Mutating a minibinder against an ABC transporter

The surface this binder covers is a set of exposed beta strands, where hydrophobic side chains lie among arginines and acidic residues. It belongs to an ABC transporter from the Terrabacteria group, possibly a single domain of it. The binder has 77 residues, with two strands and two helices.

Target sequence: MLHVIGAMDTPDAGSVIVGGSEVTALSRGQQAAYRRTIGFVFQRFHLLPALSVRDNVAAPVLPYRTPYDKFARADELLNAVGLGDRGNSLPSRLSGGEQQRVAIARALINAPGLLLADEPTGNLDSVTGAGIVGLILDLRRDREMTVLVATHDPLVAGRCDRVIRLRDGRVVERVQS

Starting binder: GNEVIDIDFDSSSEDREALLETVEKVLEEIMKDGNLAIALEFEGDDDASDDSRSALRELLMKIFDLFAEIFAKRRRG

A model of the two together, with the target as the first chain:
Amino acid sequence: MLHVIGAMDTPDAGSVIVGGSEVTALSRGQQAAYRRTIGFVFQRFHLLPALSVRDNVAAPVLPYRTPYDKFARADELLNAVGLGDRGNSLPSRLSGGEQQRVAIARALINAPGLLLADEPTGNLDSVTGAGIVGLILDLRRDREMTVLVATHDPLVAGRCDRVIRLRDGRVVERVQS
Amino acid sequence: GNEVIDIDFDSSSEDREALLETVEKVLEEIMKDGNLAIALEFEGDDDASDDSRSALRELLMKIFDLFAEIFAKRRRG
Repeated sequence: MLHVIGAMDTPDAGSVIVGGSEVTALSRGQQAAYRRTIGFVFQRFHLLPALSVRDNVAAPVLPYRTPYDKFARADELLNAVGLGDRGNSLPSRLSGGEQQRVAIARALINAPGLLLADEPTGNLDSVTGAGIVGLILDLRRDREMTVLVATHDPLVAGRCDRVIRLRDGRVVERVQS
Repeated sequence: GNEVIDIDFDSSSEDREALLETVEKVLEEIMKDGNLAIALEFEGDDDASDDSRSALRELLMKIFDLFAEIFAKRRRG
């Protein structure tokens, strides 16, 4: 694990460049700001079952001081994902699609510039999944962020602005042999 | 249609520099233009083997580990 960060620890390990910036050369202040710029959504929702929906959304910032009211922001984000009335509910009362909407709201609490969604519809039926993709795309536009969606679903990929298609030499070799 | 960018990789490769180069290409495309929705998928959109899907997840986990390790290295700064 320190081996990628080892580019920062050893002069000959090289550097990682992101968006024209060398991330391995970032100052402490820049690294902290960069960390706050990333939100994550996973195929599995990872909600804390003992916490209310509102508390789940606020959970990433509970340990830190913020210049805003954490729970008012959590409520704002719940409204933005269509769950404005569900803040006091427990996750067990929610459908899978509703739990994913909570996870999306949680990912947005730090106002990220980048949202990374790993198979965000993988646990959902196709209709519910299409709704989740639509929500993510609307939030991207409304909050001026970049969204990366890892997916094997061509219908999801077709809704994105850009597709990074990974071509694995092992897959081609296997099919032909 | 949307813009498609093909990036070749070898899911079986243990060459660290080749892996880092692939990660850098993916990260560069993610950060190149702001406010885009970007999909990361395997070529062909067919039911690729479990190995290809595992390679995609492995690449994503390395991208995630890179960001997480950079932040963790700062020691709560």

All structures and changes in binding described here are predictions, not measurements. Each mutant is made from and compared with the current lead, the best design so far. Mutated residues are the binder's, and the partners they touch are the target's.

Q: What does D8G+I38T+F42N+F64Y do to the starting design? D8 forms a salt bridge with R167, binder I38 pairs its backbone with V147 and V149 and packs against L148, R162 and I164, F42 grazes L166, and F64 touches F40.

A: It is predicted to be very harmful. No reliable bound arrangement emerges. Making hydrophobic positions more polar while loosening a strand with glycine may be responsible, but the effects cannot be separated.

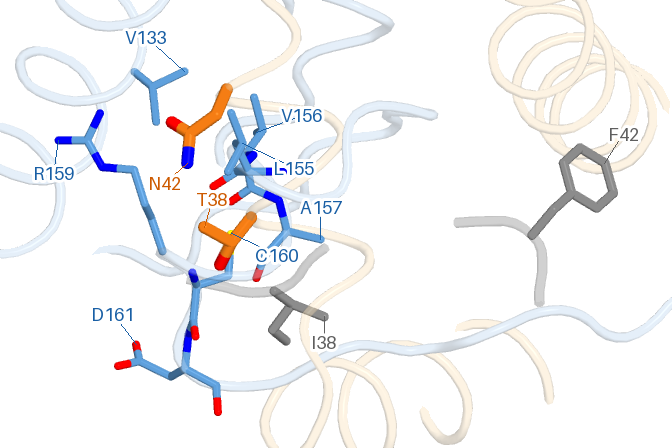
I38T and F42N, laid onto the earlier pose near target V133, A157 and C160, with old side chains gray, new ones orange and target residues blue. These views use one predicted model apiece and draw its polar contacts as dashes; the discussion ignores those that don't recur across predictions.

Q: R74, late in the second helix, rests against Q31. How does R74Q fare?

A: It is predicted to be harmless, with no real gain, so the current lead stays. The binder shifts and Q74 has no lasting partner, suggesting that this contact matters little.

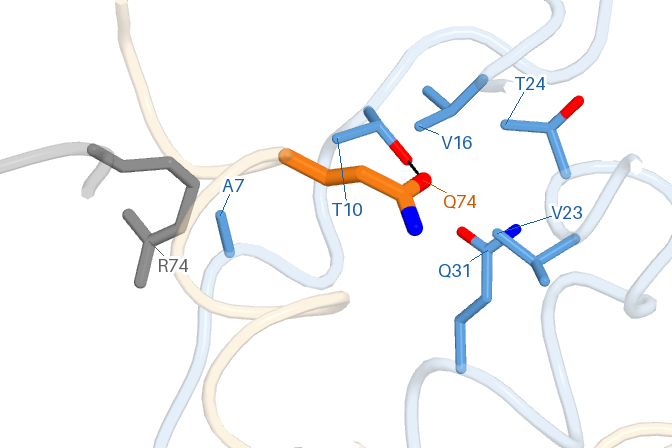
R74Q, with the old binder laid onto the new pose, near target V23, T24 and Q31.

Q: F9, ending the first strand, lies against L166, R167 and D168 and makes backbone hydrogen bonds with R167 and G169. What follows from F9W?

A: The predicted effect is strongly positive, and this mutant becomes the current lead. W9 keeps the same partners while the binder shifts, trading some contacts for others, including a new salt bridge from binder D6 to R167. The larger ring probably covers this patch more fully without disturbing strand pairing.

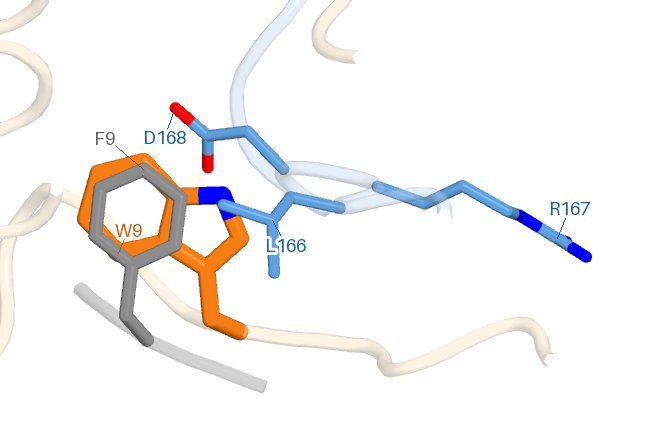
F9W beside target L166, R167 and D168.

Q: What about E3A+I5T+G44S+F67G? E3 leans on R162, E3 and I5 pair with the target strand, G44 brushes H152, and F67 sits against L114, L116, T146, V147 and L148.

A: The predicted effect is strongly negative. S44 gains contact with H152, but A3 and T5 disengage and G67 hardly reaches the target. Lost strand pairing and lost hydrophobic packing could both contribute.

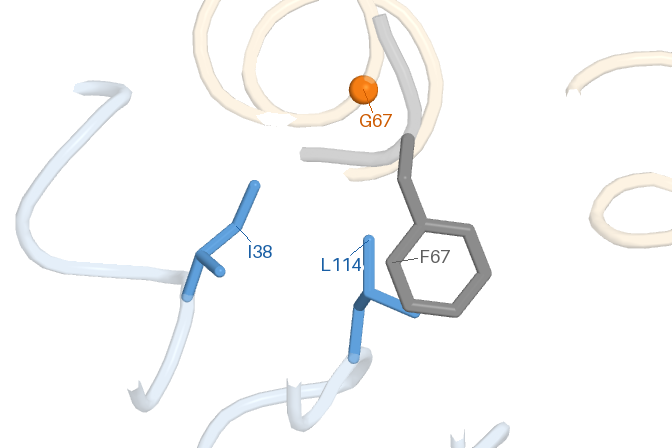
F67G, with the old binder laid onto the new pose, near target I38 and L114.

Q: N35 bonds through its backbone to R140 and T146 and touches E144. F42 lies against E119, A150, T151 and H152, L66 has no steady partner, and F71 covers G113 and L114. How does N35G+F42Y+L66Q+F71M compare?

A: It is predicted to be very harmful. Y42 adds a hydrogen bond to E119, while G35 loses E144 and M71 loses G113. Thinner packing may outweigh the new bond, though these modest changes do not fully explain the drop.

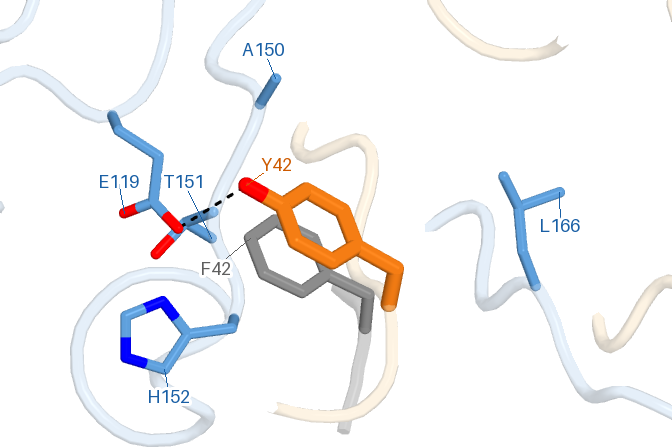
F42Y among target E119, A150, T151 and H152.

Q: What happens with D10R+E41S+F42L+F67L? D10 sits near the like-charged D168, and E41 bridges to R165 and touches P154 and A157. F42 occupies the patch around A150, and F67 the one around L116.

A: The predicted effect is large and negative. R10 meets another like charge, R170, S41 loses the salt bridge, and both leucines reach fewer residues than the rings did. Any of these could be costly.

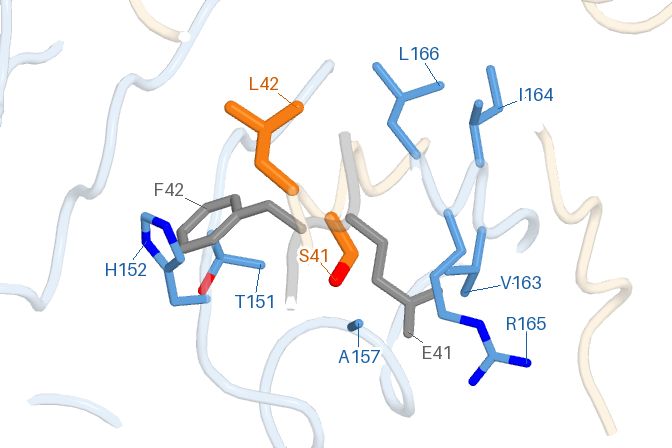
E41S and F42L near target H152, R165 and L166.

Q: S12, in the loop after the first strand, touches R170. What does S12I do?

A: This single mutation is predicted to be very harmful. I12 finds no steady partner, the binder moves, and its D6 and D8 lose their salt bridges to R167. The loop seems to need a small or polar residue here.

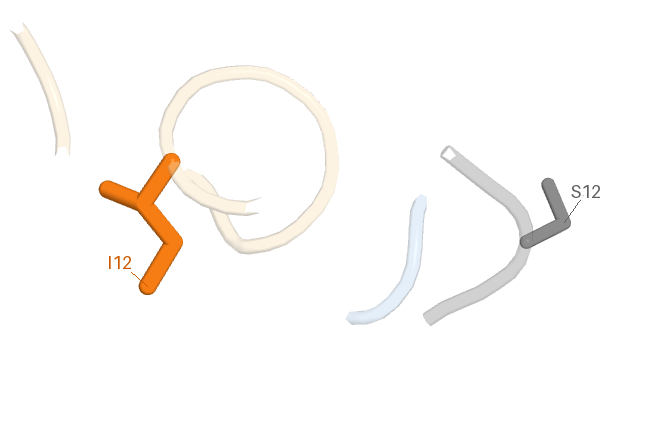
S12I, with the old binder laid onto the new pose and no target residue near enough to draw.

Q: E41, on the second strand, packs against P154 and A157 and pairs its charge with R165. What is the effect of E41L?

A: The predicted effect is neutral, and the mutation is not kept. L41 retains the backbone bonds and additionally touches T151, H152, D153 and V163. Wider packing may roughly repay the lost salt bridge.

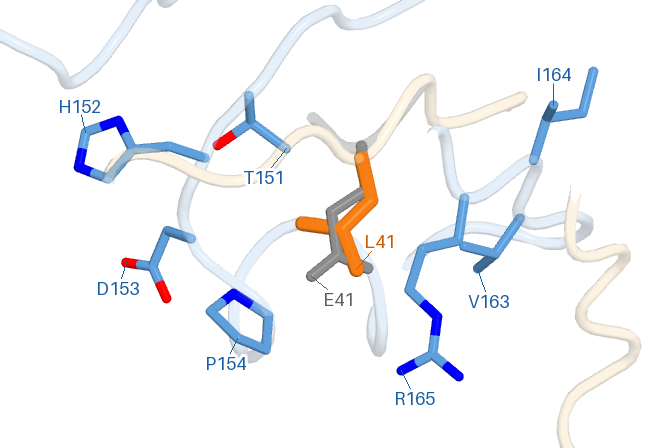
E41L near target H152, P154, V163 and R165.

Q: N2 hydrogen-bonds to the backbone of A157, G158 and C160. I7 packs against I164 and L166, W9 spans L166 to D168, and D65 has no steady partner. How does N2P+I7L+W9Y+D65P fare?

A: It is predicted to be strongly harmful. L7 and Y9 keep their partners, but P2 loses those hydrogen bonds. Proline at 65 may also distort the second helix, so even a position without target contacts could share the blame.

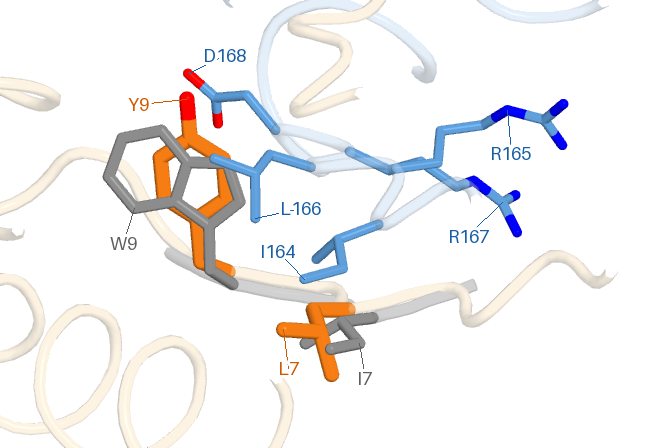
W9Y and I7L along target I164 to D168.

Q: F67 reaches from the second helix onto the patch around L114, L116 and L148. What comes of F67K?

A: The predicted effect is strongly negative. K67 makes no lasting contact, and the binder shifts. A charged side chain is presumably a poor match for these leucines, and this isolated change suggests that removing F67 also hurt the earlier combinations.

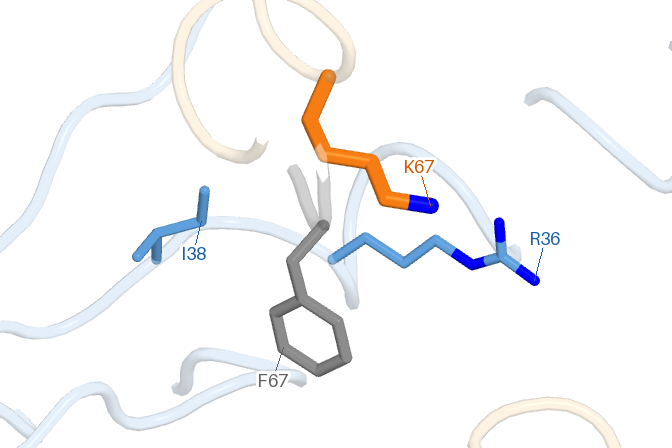
F67K, with the old binder laid onto the new pose, near target R36 and I38.

Q: And I5T+S12L+L59K+F67L? I5 pairs with V163 and R165, S12 touches R170, L59 grazes L166, and F67 covers the leucine patch.

A: This mutant is predicted to be very harmful. T5 and L12 lose their contacts, K59 only brushes D168 and G169, and L67 scarcely reaches L148. Hydrophobicity alone may not suffice at 67, although the other mutations cloud that reading.

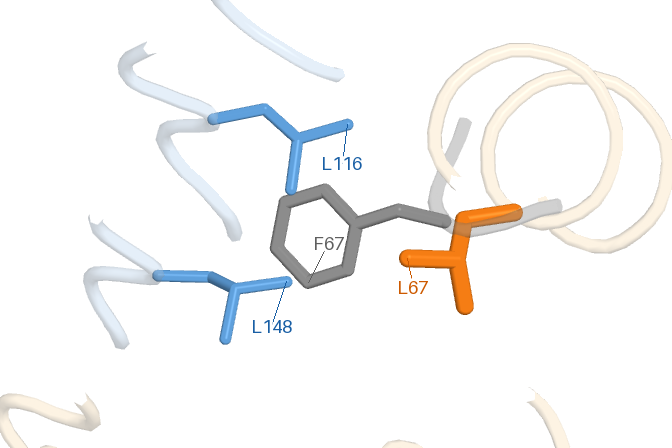
F67L, with the old binder laid onto the new pose, near target L116 and L148.

Q: E3 lays its side chain against R162 and pairs its backbone with V163. What does E3A do alone?

A: Its predicted effect is large and negative. The backbone pairing survives, but the contact with R162 disappears. A long acidic side chain probably suits that arginine in both reach and charge.

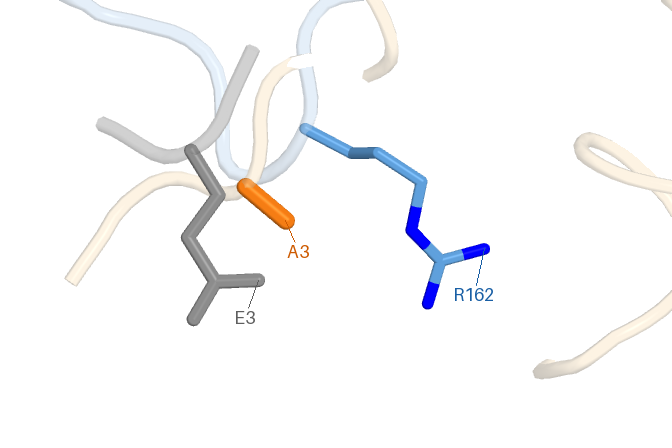
E3A beside target R162.

Q: S11 hydrogen-bonds to D168, L27 touches I164, L66 has no steady partner, and A68 skims target Y34, I38 and L114. What results from S11D+L27V+L66I+A68G?

A: It is predicted to be highly harmful. D11 puts a negative charge beside D168, V27 falls short of I164, and binder W9 loses packing against R167 and D168. Repulsion in place of hydrogen bonding is one plausible cause.

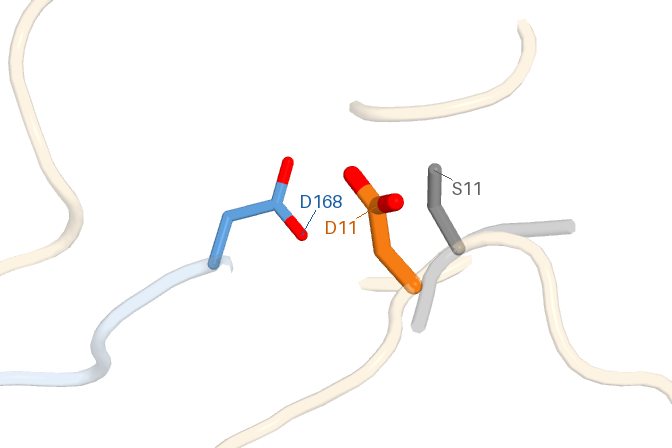
S11D, with the old binder laid onto the new pose, beside target D168.

Q: D33 forms a salt bridge with R162, L36 pairs with V147 and touches D161 and R162, D45 touches V171, and S52 has no steady partner. What results from D33E+L36P+D45P+S52E?

A: It is predicted to be helpful, and all four mutations pass into the current lead. E33 loses the bridge, but E52 gains one with R174 and touches V171. P36 keeps its backbone pairing and meets T146, while P45 meets H152. The new charge pair and stiffer loops may both help, though neither is tested alone.

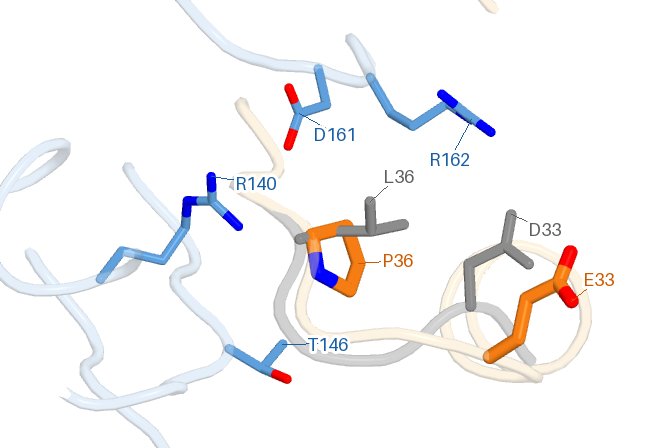
L36P and D33E near target R140, T146, D161 and R162.

Q: In this new background, E41 still contacts P154, A157 and R165. How does E41L fare here?

A: This time it is predicted to be harmful. L41 has the same partners as before, but binder P45 loses H152, and binder E43 leaves D168 and V171 for R165. The cost may lie in these neighbours, which would explain why the background matters.

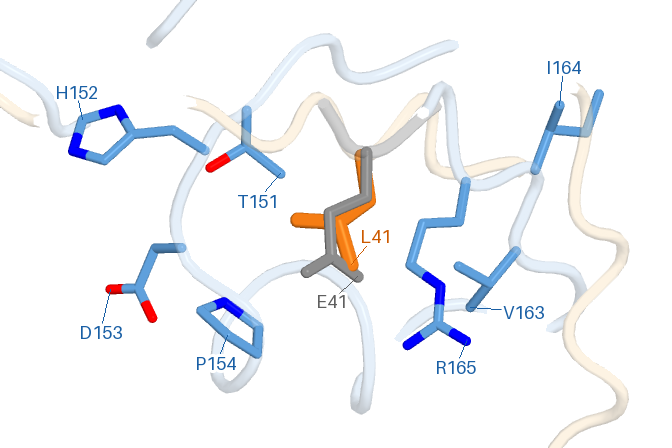
E41L among target T151, H152, P154 and R165.

Q: D6 and E41 both form salt bridges with R165, L60 grazes L166, and F64 packs against L116, D118, L148 and A150. What does D6N+E41Q+L60D+F64Y do?

A: The predicted effect is negative. Q41 hydrogen-bonds to R165 and Y64 to D118, but both salt bridges vanish and D60 has no steady contact. The new bonds probably do not make up for those losses.

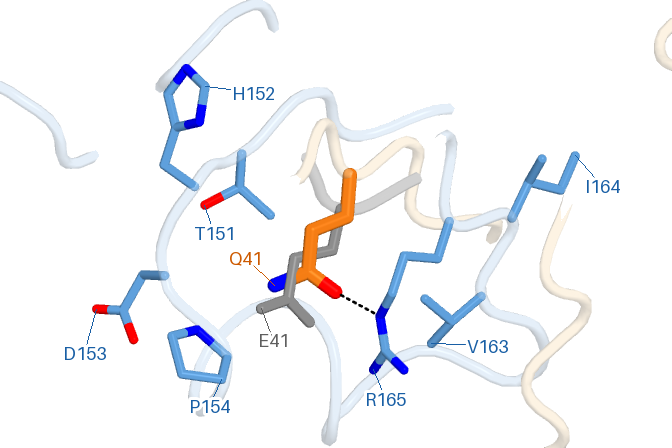
E41Q near target P154, V163 and R165.

The best design overall carries F9W+D33E+L36P+D45P+S52E. It is predicted to bind far better than the start, with a confidently modelled interface.

Final binder: GNEVIDIDWDSSSEDREALLETVEKVLEEIMKEGNPAIALEFEGPDDASDDERSALRELLMKIFDLFAEIFAKRRRG

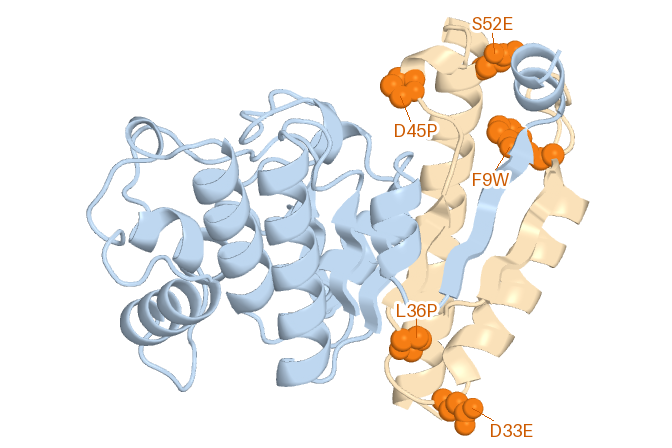
The final complex, with the target pale blue, the binder pale orange and side chains that differ from the start as orange spheres.

The predictions favor a binder that pairs its backbone with the target's strands, through binder positions 3 to 9 and 36 to 42. Single mutations give the firmest guidance on side chains: tryptophan at 9 against target L166 to D168, glutamate at 3 beside target R162, a small polar serine at 12 by target R170, and phenylalanine at 67 on the leucine patch. Glutamate at 41, facing target R165, is a safer choice than leucine.

Combined mutations lend weaker support to serine at 11, phenylalanines at 42 and 64, loop prolines at 36 and 45, and glutamate at 52 near target R174. The predictions disfavor lysine at 67, a bulky hydrophobic residue at 12 and trimming position 3 to alanine. Less certainly, they also disfavor an acid at 11 beside target D168 and proline within the second helix.